The problem at this site was how to cover a long, largely hydrophobic stretch of helical surface, studded with aromatic rings, while accommodating the charged side chains along its edges. The target was an ArsR family transcriptional regulator from Actinomycetes, and the binder was a three-helix minibinder of 63 residues. The structures and all changes in binding described here are a prediction model's estimates, presumably reasonable ones, and none was measured.

Target sequence: MRNHSEAVFDALGDPTRRRIVERLRGGPVPVGELAADLPVGRPAVSKHLKVLEGAGLVEHRSVGTRNLYALAPSGFTALQQWLVAHWDGALDAFATHVAAREEQGSGTSTDPPPGRGGRDA

Starting binder: QEPTEEEYEEAAEEFLRAAAELKEAGVSPEAARTFEIAATLFRVGGLPPPLGPFLRQFKRKVQ

Predicted structure:
């Protein structure tokens, strides 16, 4: 059975939803202002907000005729707990990749020895 | 001690670079997403519990 922290993790798999969450750092925002800051239309923003709300990352309150959306801290606690459980694995995966890259000697930038790695360019 | 706001942003950018590198290599998509989400968490910041341990562990493991 999927737990709450996995639902939060899945909700943030989409880059637009991550941008919405980052934008809400500044406090409650109506849908129209979120849509103005994003390369997607208002209906798409509303759909993303429903997903974020269902995952517990976002909440809204009615103020007059508008709904203001804000971060829901309890969802971020759950996400951070998920990261505690999975961070080491992500770090190991990246460290393994970096070690393999360096053994191949590919890349030419500020990484170590320029130009070797069998000319990939 | 929690990182400064500037250190949070620098960490977020490092995590996004790690994610991009994994994605370009076509490996470890779950790890790439984990780094992307960590970057968002660092950019949001200010929420308990503290995020410093994740950054410290990243620096130890990637060095």
């Amino acid at each position: 059975m999927r737990n709450h922290s996995e639902a939060v993790f899945d909700a943030l798999g989409d880059p637009t939803r991550r941008r919405i969450v980052e934008r809400l750092r500044g406090g409650p925002v109506p849908v129209g202002e979120l849509a103005a800051d994003l390369p997607v239309g208002r209906p798409a923003v509303s759909k993303h907000l429903k997903v974020l709300e269902g995952a517990g990352l976002v909440e809204h309150r009615s103020v007059g005729t508008r709904n203001l959306y804000a971060l829901a801290p309890s969802g971020f606690t759950a996400l951070q707990q998920w990261l505690v459980a999975h961070w080491d694995g992500a770090l190991d995966a990246f460290a393994t990749h970096v070690a393999a890259r360096e053994e191949q000697g590919s890349g030419t930038s500020t990484d170590p020895p320029p130009g070797r790695g069998g000319r990939d360019a | 001690q929690e990182p400064t706001e500037e250190e949070y942003e620098e960490a977020a950018e490092e995590f996004l670079r790690a994610a991009a590198e994994l994605k370009e290599a076509g490996v470890s998509p779950e790890a790439a997403r984990t780094f992307e989400i960590a970057a968002t968490l660092f950019r949001v910041g200010g929420l308990p519990p503290p995020l410093g341990p994740f950054l410290r562990q990243f620096k130890r493991k990637v060095q």

At the outset, the binder's second helix lay across the target's F9, L12, L79 and W87, while its first and third helices flanked the target's W87, L91 and F94. Each round made replacements in the binder and compared the result with the parent, the best design up to that point.

The opening round replaced F with W at position 15, in the first helix, and produced weaker predicted binding. Both rings rested against the target's W87, so the larger indole found no new partner. It may have fitted less comfortably, though the contacts did not show why.

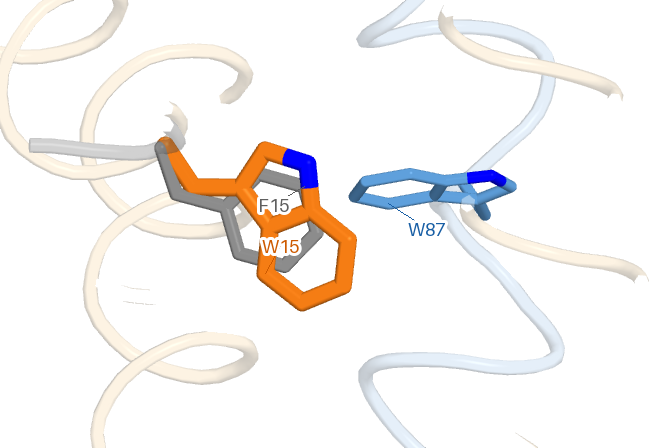
F to W at binder position 15 beside the target's W87, with the old side chain gray, the new one orange and target residues blue. Throughout, dashed lines are the polar contacts of just the one model drawn; the text counts only contacts that most of the models share.

After L to I at position 41, in the second helix, the modelled binder held the target about as tightly as the parent did. Leucine had touched the target's F76, whereas isoleucine met L79 and L83, and the binder's I37 shifted from L79 to W82. This looked like an even trade of hydrophobic contacts, and the parent stayed.

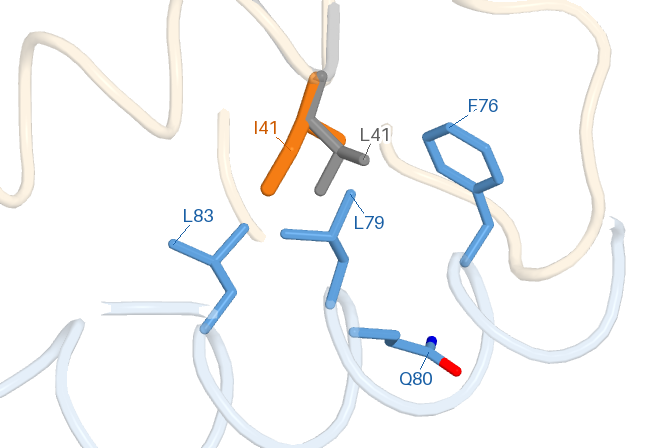
L to I at position 41, with the target's F76, L79, Q80 and L83.

With F to Y at position 54, in the third helix, the binder was expected to bind much as before. Tyrosine lost touch with the target's Q80 but kept L83, V84 and W87, including a backbone hydrogen bond with W87. The hydroxyl seemed tolerated without adding anything, so phenylalanine remained.

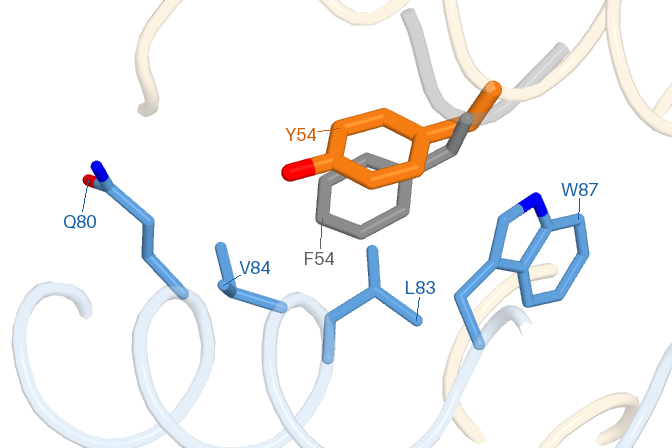
F to Y at position 54, with the target's Q80, L83, V84 and W87.

Combining L to F at position 41, G to M at position 45 and V to F at position 62 weakened predicted binding. The binder's F41 added the target's L79, Q80 and L83 to F76, and its F62 added L91 and A95 to F94. Loop position 45 had no lasting target contact either way. The broader contacts did not explain the loss, and no single replacement could be blamed.

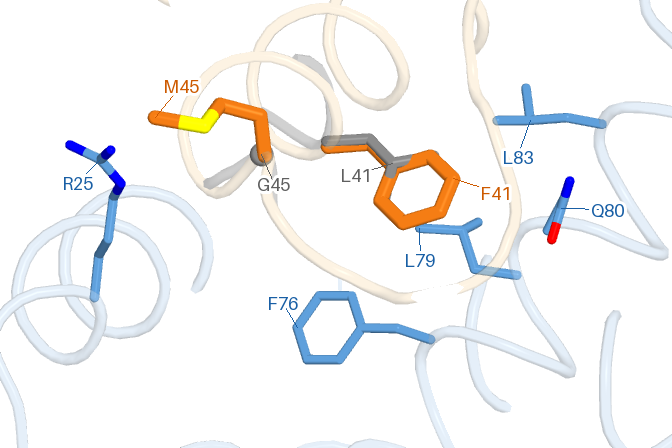
L to F at position 41 and G to M at position 45, with the target's R25, F76, L79, Q80 and L83.

After F to R at position 54, the computed grip was looser than the parent's. Arginine preserved the interactions with the target's W87 but gave up Q80, L83 and V84. Since tyrosine had also lost Q80 at no evident cost, the likelier problem was trading a ring that covered L83 and V84 for a flexible, charged chain.

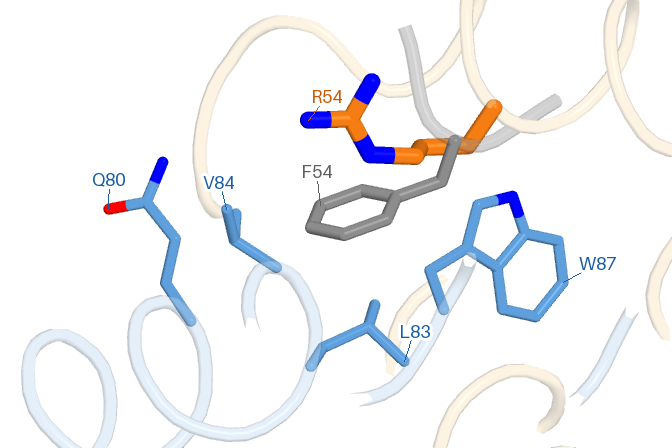
F to R at position 54, with the target's Q80, L83, V84 and W87.

A variant carrying A to Q at position 25, A to L at position 31 and L to I at position 51 was predicted to bind more loosely. The binder's Q25 pressed more firmly on the target's H97, and L31 reached A93 as well as A90, but I51 only grazed Q80. The binder's E21 and L41 also lost the target's F94 and F76, respectively. Those losses may have outweighed the gains.

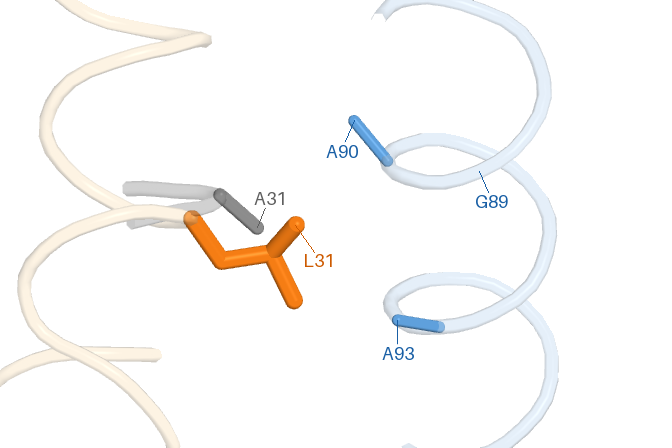
A to L at position 31, with the target's G89, A90 and A93.

Together, V to L at position 27, L to K at position 51 and Q to N at position 57 produced much weaker predicted binding. The binder's L27 settled against the target's H97, but K51 left Q80. The shorter N57 lost glutamine's contact with W87 and its hydrogen bond to D88, and hardly reached L91. The third helix plausibly suffered from loosening at both places.

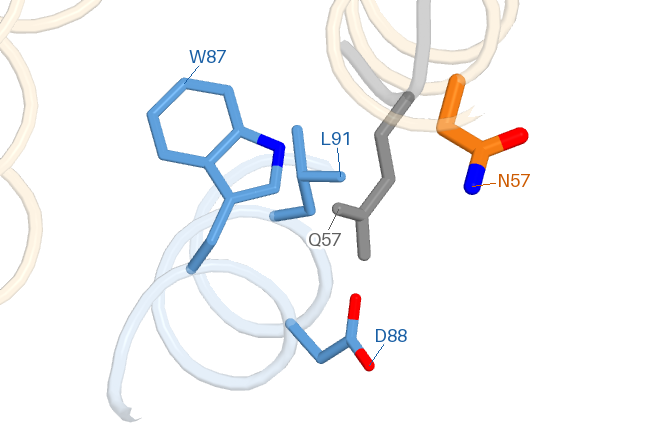
Q to N at position 57, with the target's W87, D88 and L91.

After E to F at position 21, E to I at position 30 and L to I at position 41, the modelled hold roughly matched the parent's. The binder's F21 gave up a hydrogen bond to the target's H97 and a salt bridge with R101 for nonpolar contact spanning F94, H97, V98 and R101. Its I30 engaged W82 and H86, and I41 again exchanged F76 for L79 and L83. Gains and losses may have cancelled, and the parent was kept.

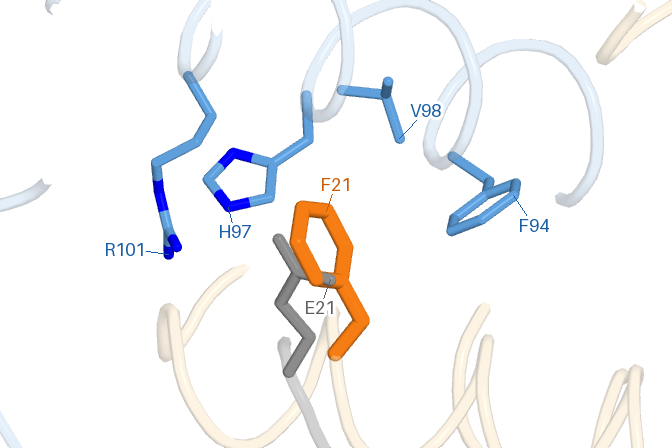
E to F at position 21, with the target's F94, H97, V98 and R101.

With A to L at position 18, T to S at position 34 and E to R at position 36, the binder was expected to bind far more weakly. Its L18 met the target's F94, as alanine had. Serine kept W82 but lost W87 and A90, while arginine abandoned the salt bridge with the target's R18 and made no stable contact. Losing a methyl group among aromatics and reversing a complementary charge were both plausible causes.

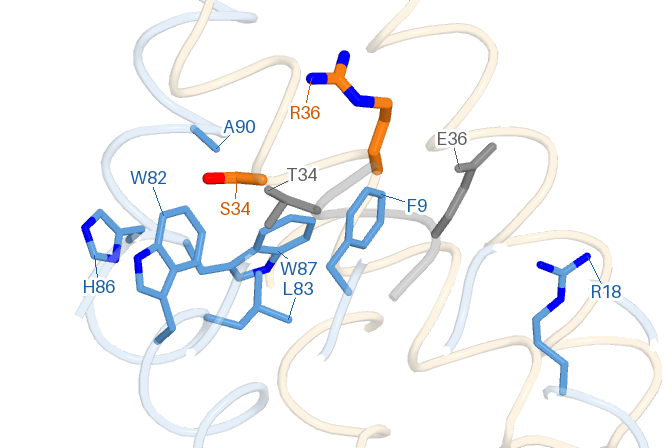
T to S at position 34 and E to R at position 36, with the target's F9, R18, W82, L83, H86, W87 and A90.

The combination of T to I at position 34, I to V at position 37 and V to F at position 62 gave tighter predicted binding. Isoleucine kept the target's W82, W87 and A90 and added F9, replacing a hydroxyl with hydrocarbon in an aromatic setting. The smaller V37 still touched F9, L12 and L79, and F62 spread from F94 onto L91 and A95. Better nonpolar coverage was a reasonable explanation, although the credit could not be divided. All three replacements passed into the new parent.

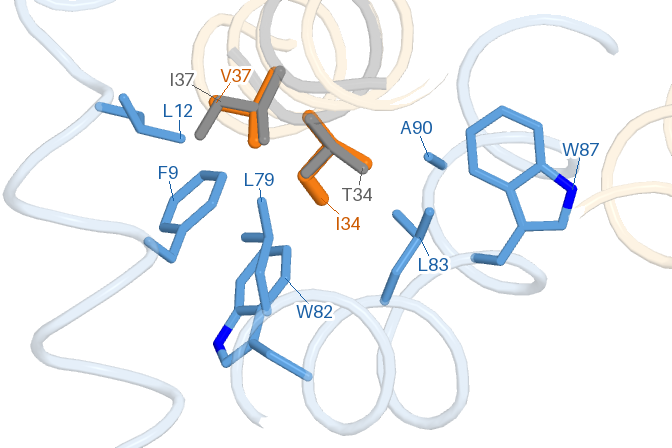
T to I at position 34 and I to V at position 37, with the target's F9, L12, L79, W82, L83, W87 and A90.

After R to L at position 33, in the second helix, the computed hold was about equal to that parent's. Leucine lay against the target's F9 and G13, as arginine had, but could not form the salt bridge with D10. That exposed ion pair apparently contributed little on balance. The replacement was not carried forward.

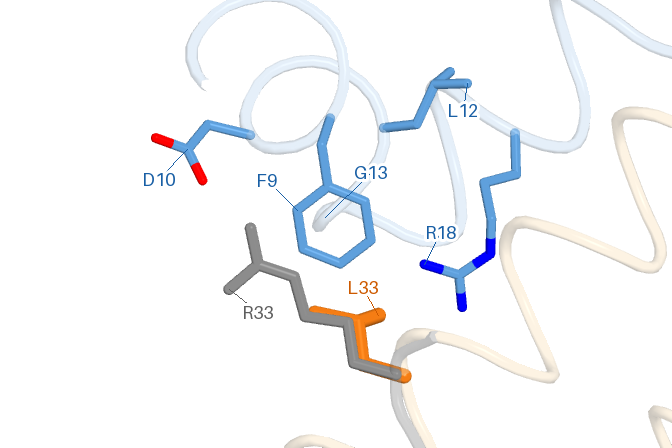
R to L at position 33, with the target's F9, D10, L12, G13 and R18.

With F to Y at position 62, near the binder's C terminus, the binder was predicted to bind more loosely. Tyrosine kept its packing with the target's F94 and A95 and hydrogen-bonded to the backbone of L91 and A95, but lost nonpolar contact with L91. Helical backbone groups usually have partners already, so the new bonds may not have repaid the cost of taking the hydroxyl out of water.

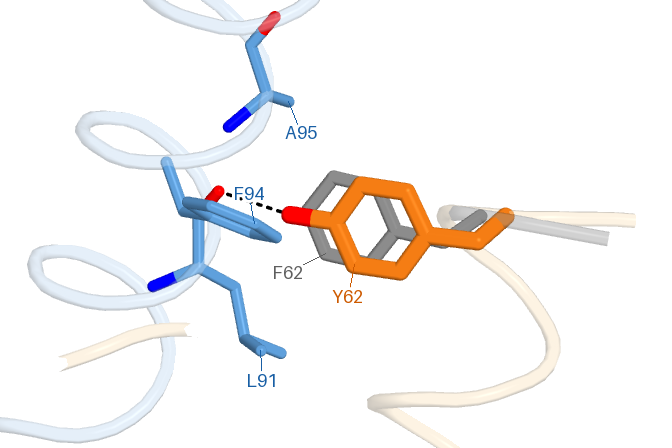
F to Y at position 62, with the target's L91, F94 and A95.

Replacing P with L at position 49, in the loop before the third helix, tightened predicted binding. Leucine kept both the contact and the backbone hydrogen bond with the target's Q80, and the binder's nearby L47 now reached Q80 too. Removing proline's constraint may have let the loop settle more closely. This variant became the parent.

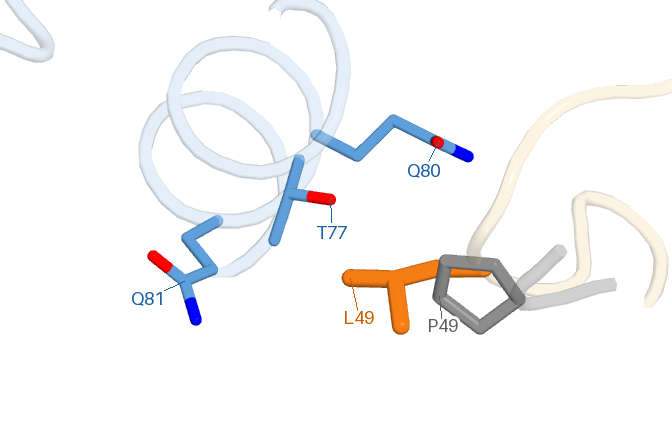
P to L at position 49, with the target's T77, Q80 and Q81.

After K to R at position 61, in the third helix, the modelled grip was essentially unchanged. Both side chains lay along the target's L91 and formed a salt bridge with D92. A long, positively charged chain of either kind seemed sufficient, and lysine stayed.

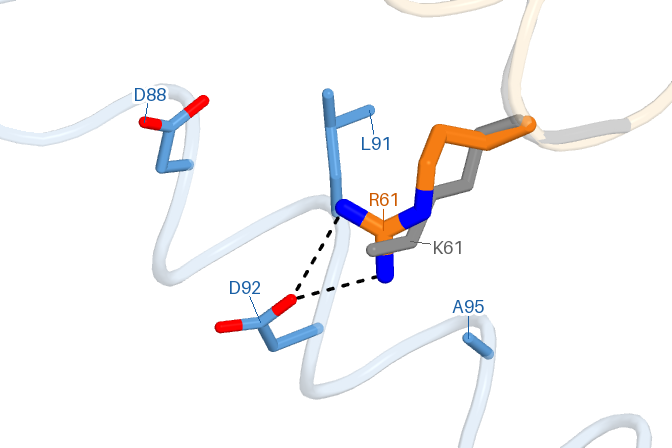
K to R at position 61, with the target's D88, L91, D92 and A95.

A variant with L to E at position 16, L to F at position 41 and Q to S at position 57 was expected to bind far more weakly. Position 16 had no persistent target contact before or after, so any effect there was probably on the binder's own fold. The binder's S57 swapped packing against the target's W87 for a hydrogen bond. Its F41 added Q80 and L83 to F76 and L79, while L47 lost contact with Q80 and L49 lost its hydrogen bond to it. Any of these could have contributed.

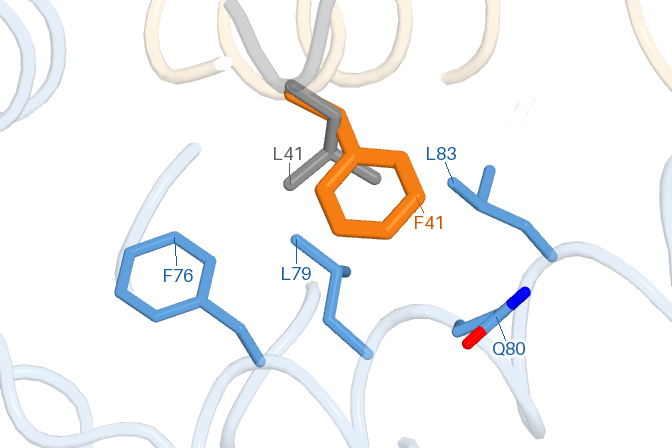
L to F at position 41, with the target's F76, L79, Q80 and L83.

On its own, L to F at position 41 produced weaker predicted binding. The ring again reached the target's Q80 and L83, and the binder's L47 and L49 lost the same Q80 interactions, although P50 picked up a backbone hydrogen bond there. Given that isoleucine had been tolerated, the ring's bulk probably displaced the loop. The smaller loss suggested that the replacements at positions 16 and 57 had added to the previous round's decline.

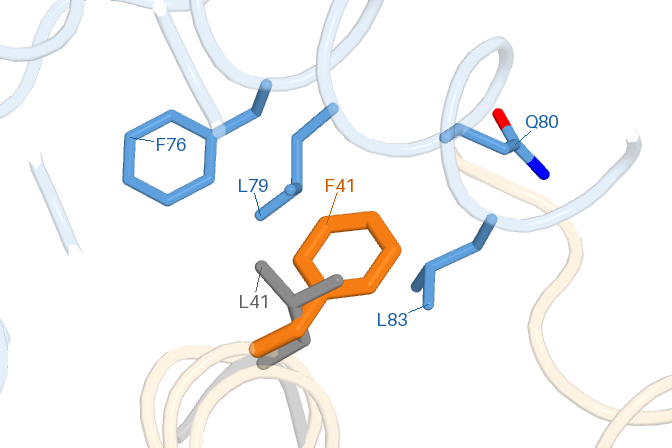
L to F at position 41 as a single replacement, with the target's F76, L79, Q80 and L83.

The best design overall therefore carried T to I at position 34, I to V at position 37, P to L at position 49 and V to F at position 62. It was predicted to bind better than the starting design, with a confidently modelled interface.

Final binder: QEPTEEEYEEAAEEFLRAAAELKEAGVSPEAARIFEVAATLFRVGGLPLPLGPFLRQFKRKFQ

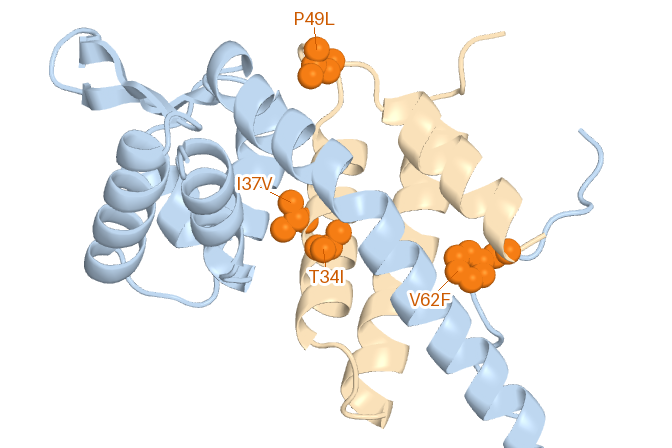
The final complex, with the target pale blue, the binder pale orange and the side chains that differ from the start as orange spheres.

Overall, the predictions favored well-fitted nonpolar side chains around the target's F9, L79, W87, L91 and F94. In the binder, that meant phenylalanine at position 15, phenylalanine or tyrosine at 54, leucine or isoleucine at 41, and leucine at 49 beside the target's Q80. Isoleucine at 34, valine at 37 and phenylalanine at 62 were favored as a set. The binder's F35 and F58 also covered the target's W87 and L91, but were never varied.

At the edges, the favored design paired the binder's E36 with the target's R18 and its K61 with D92, where arginine served equally well, while the charge at 33 appeared dispensable. The predictions argued against tryptophan at 15, phenylalanine at 41, arginine at 54 and tyrosine at 62. Less certainly, since these came only in combinations, they discouraged serine at 34, charge reversal at 36, replacing L51 and shortening Q57.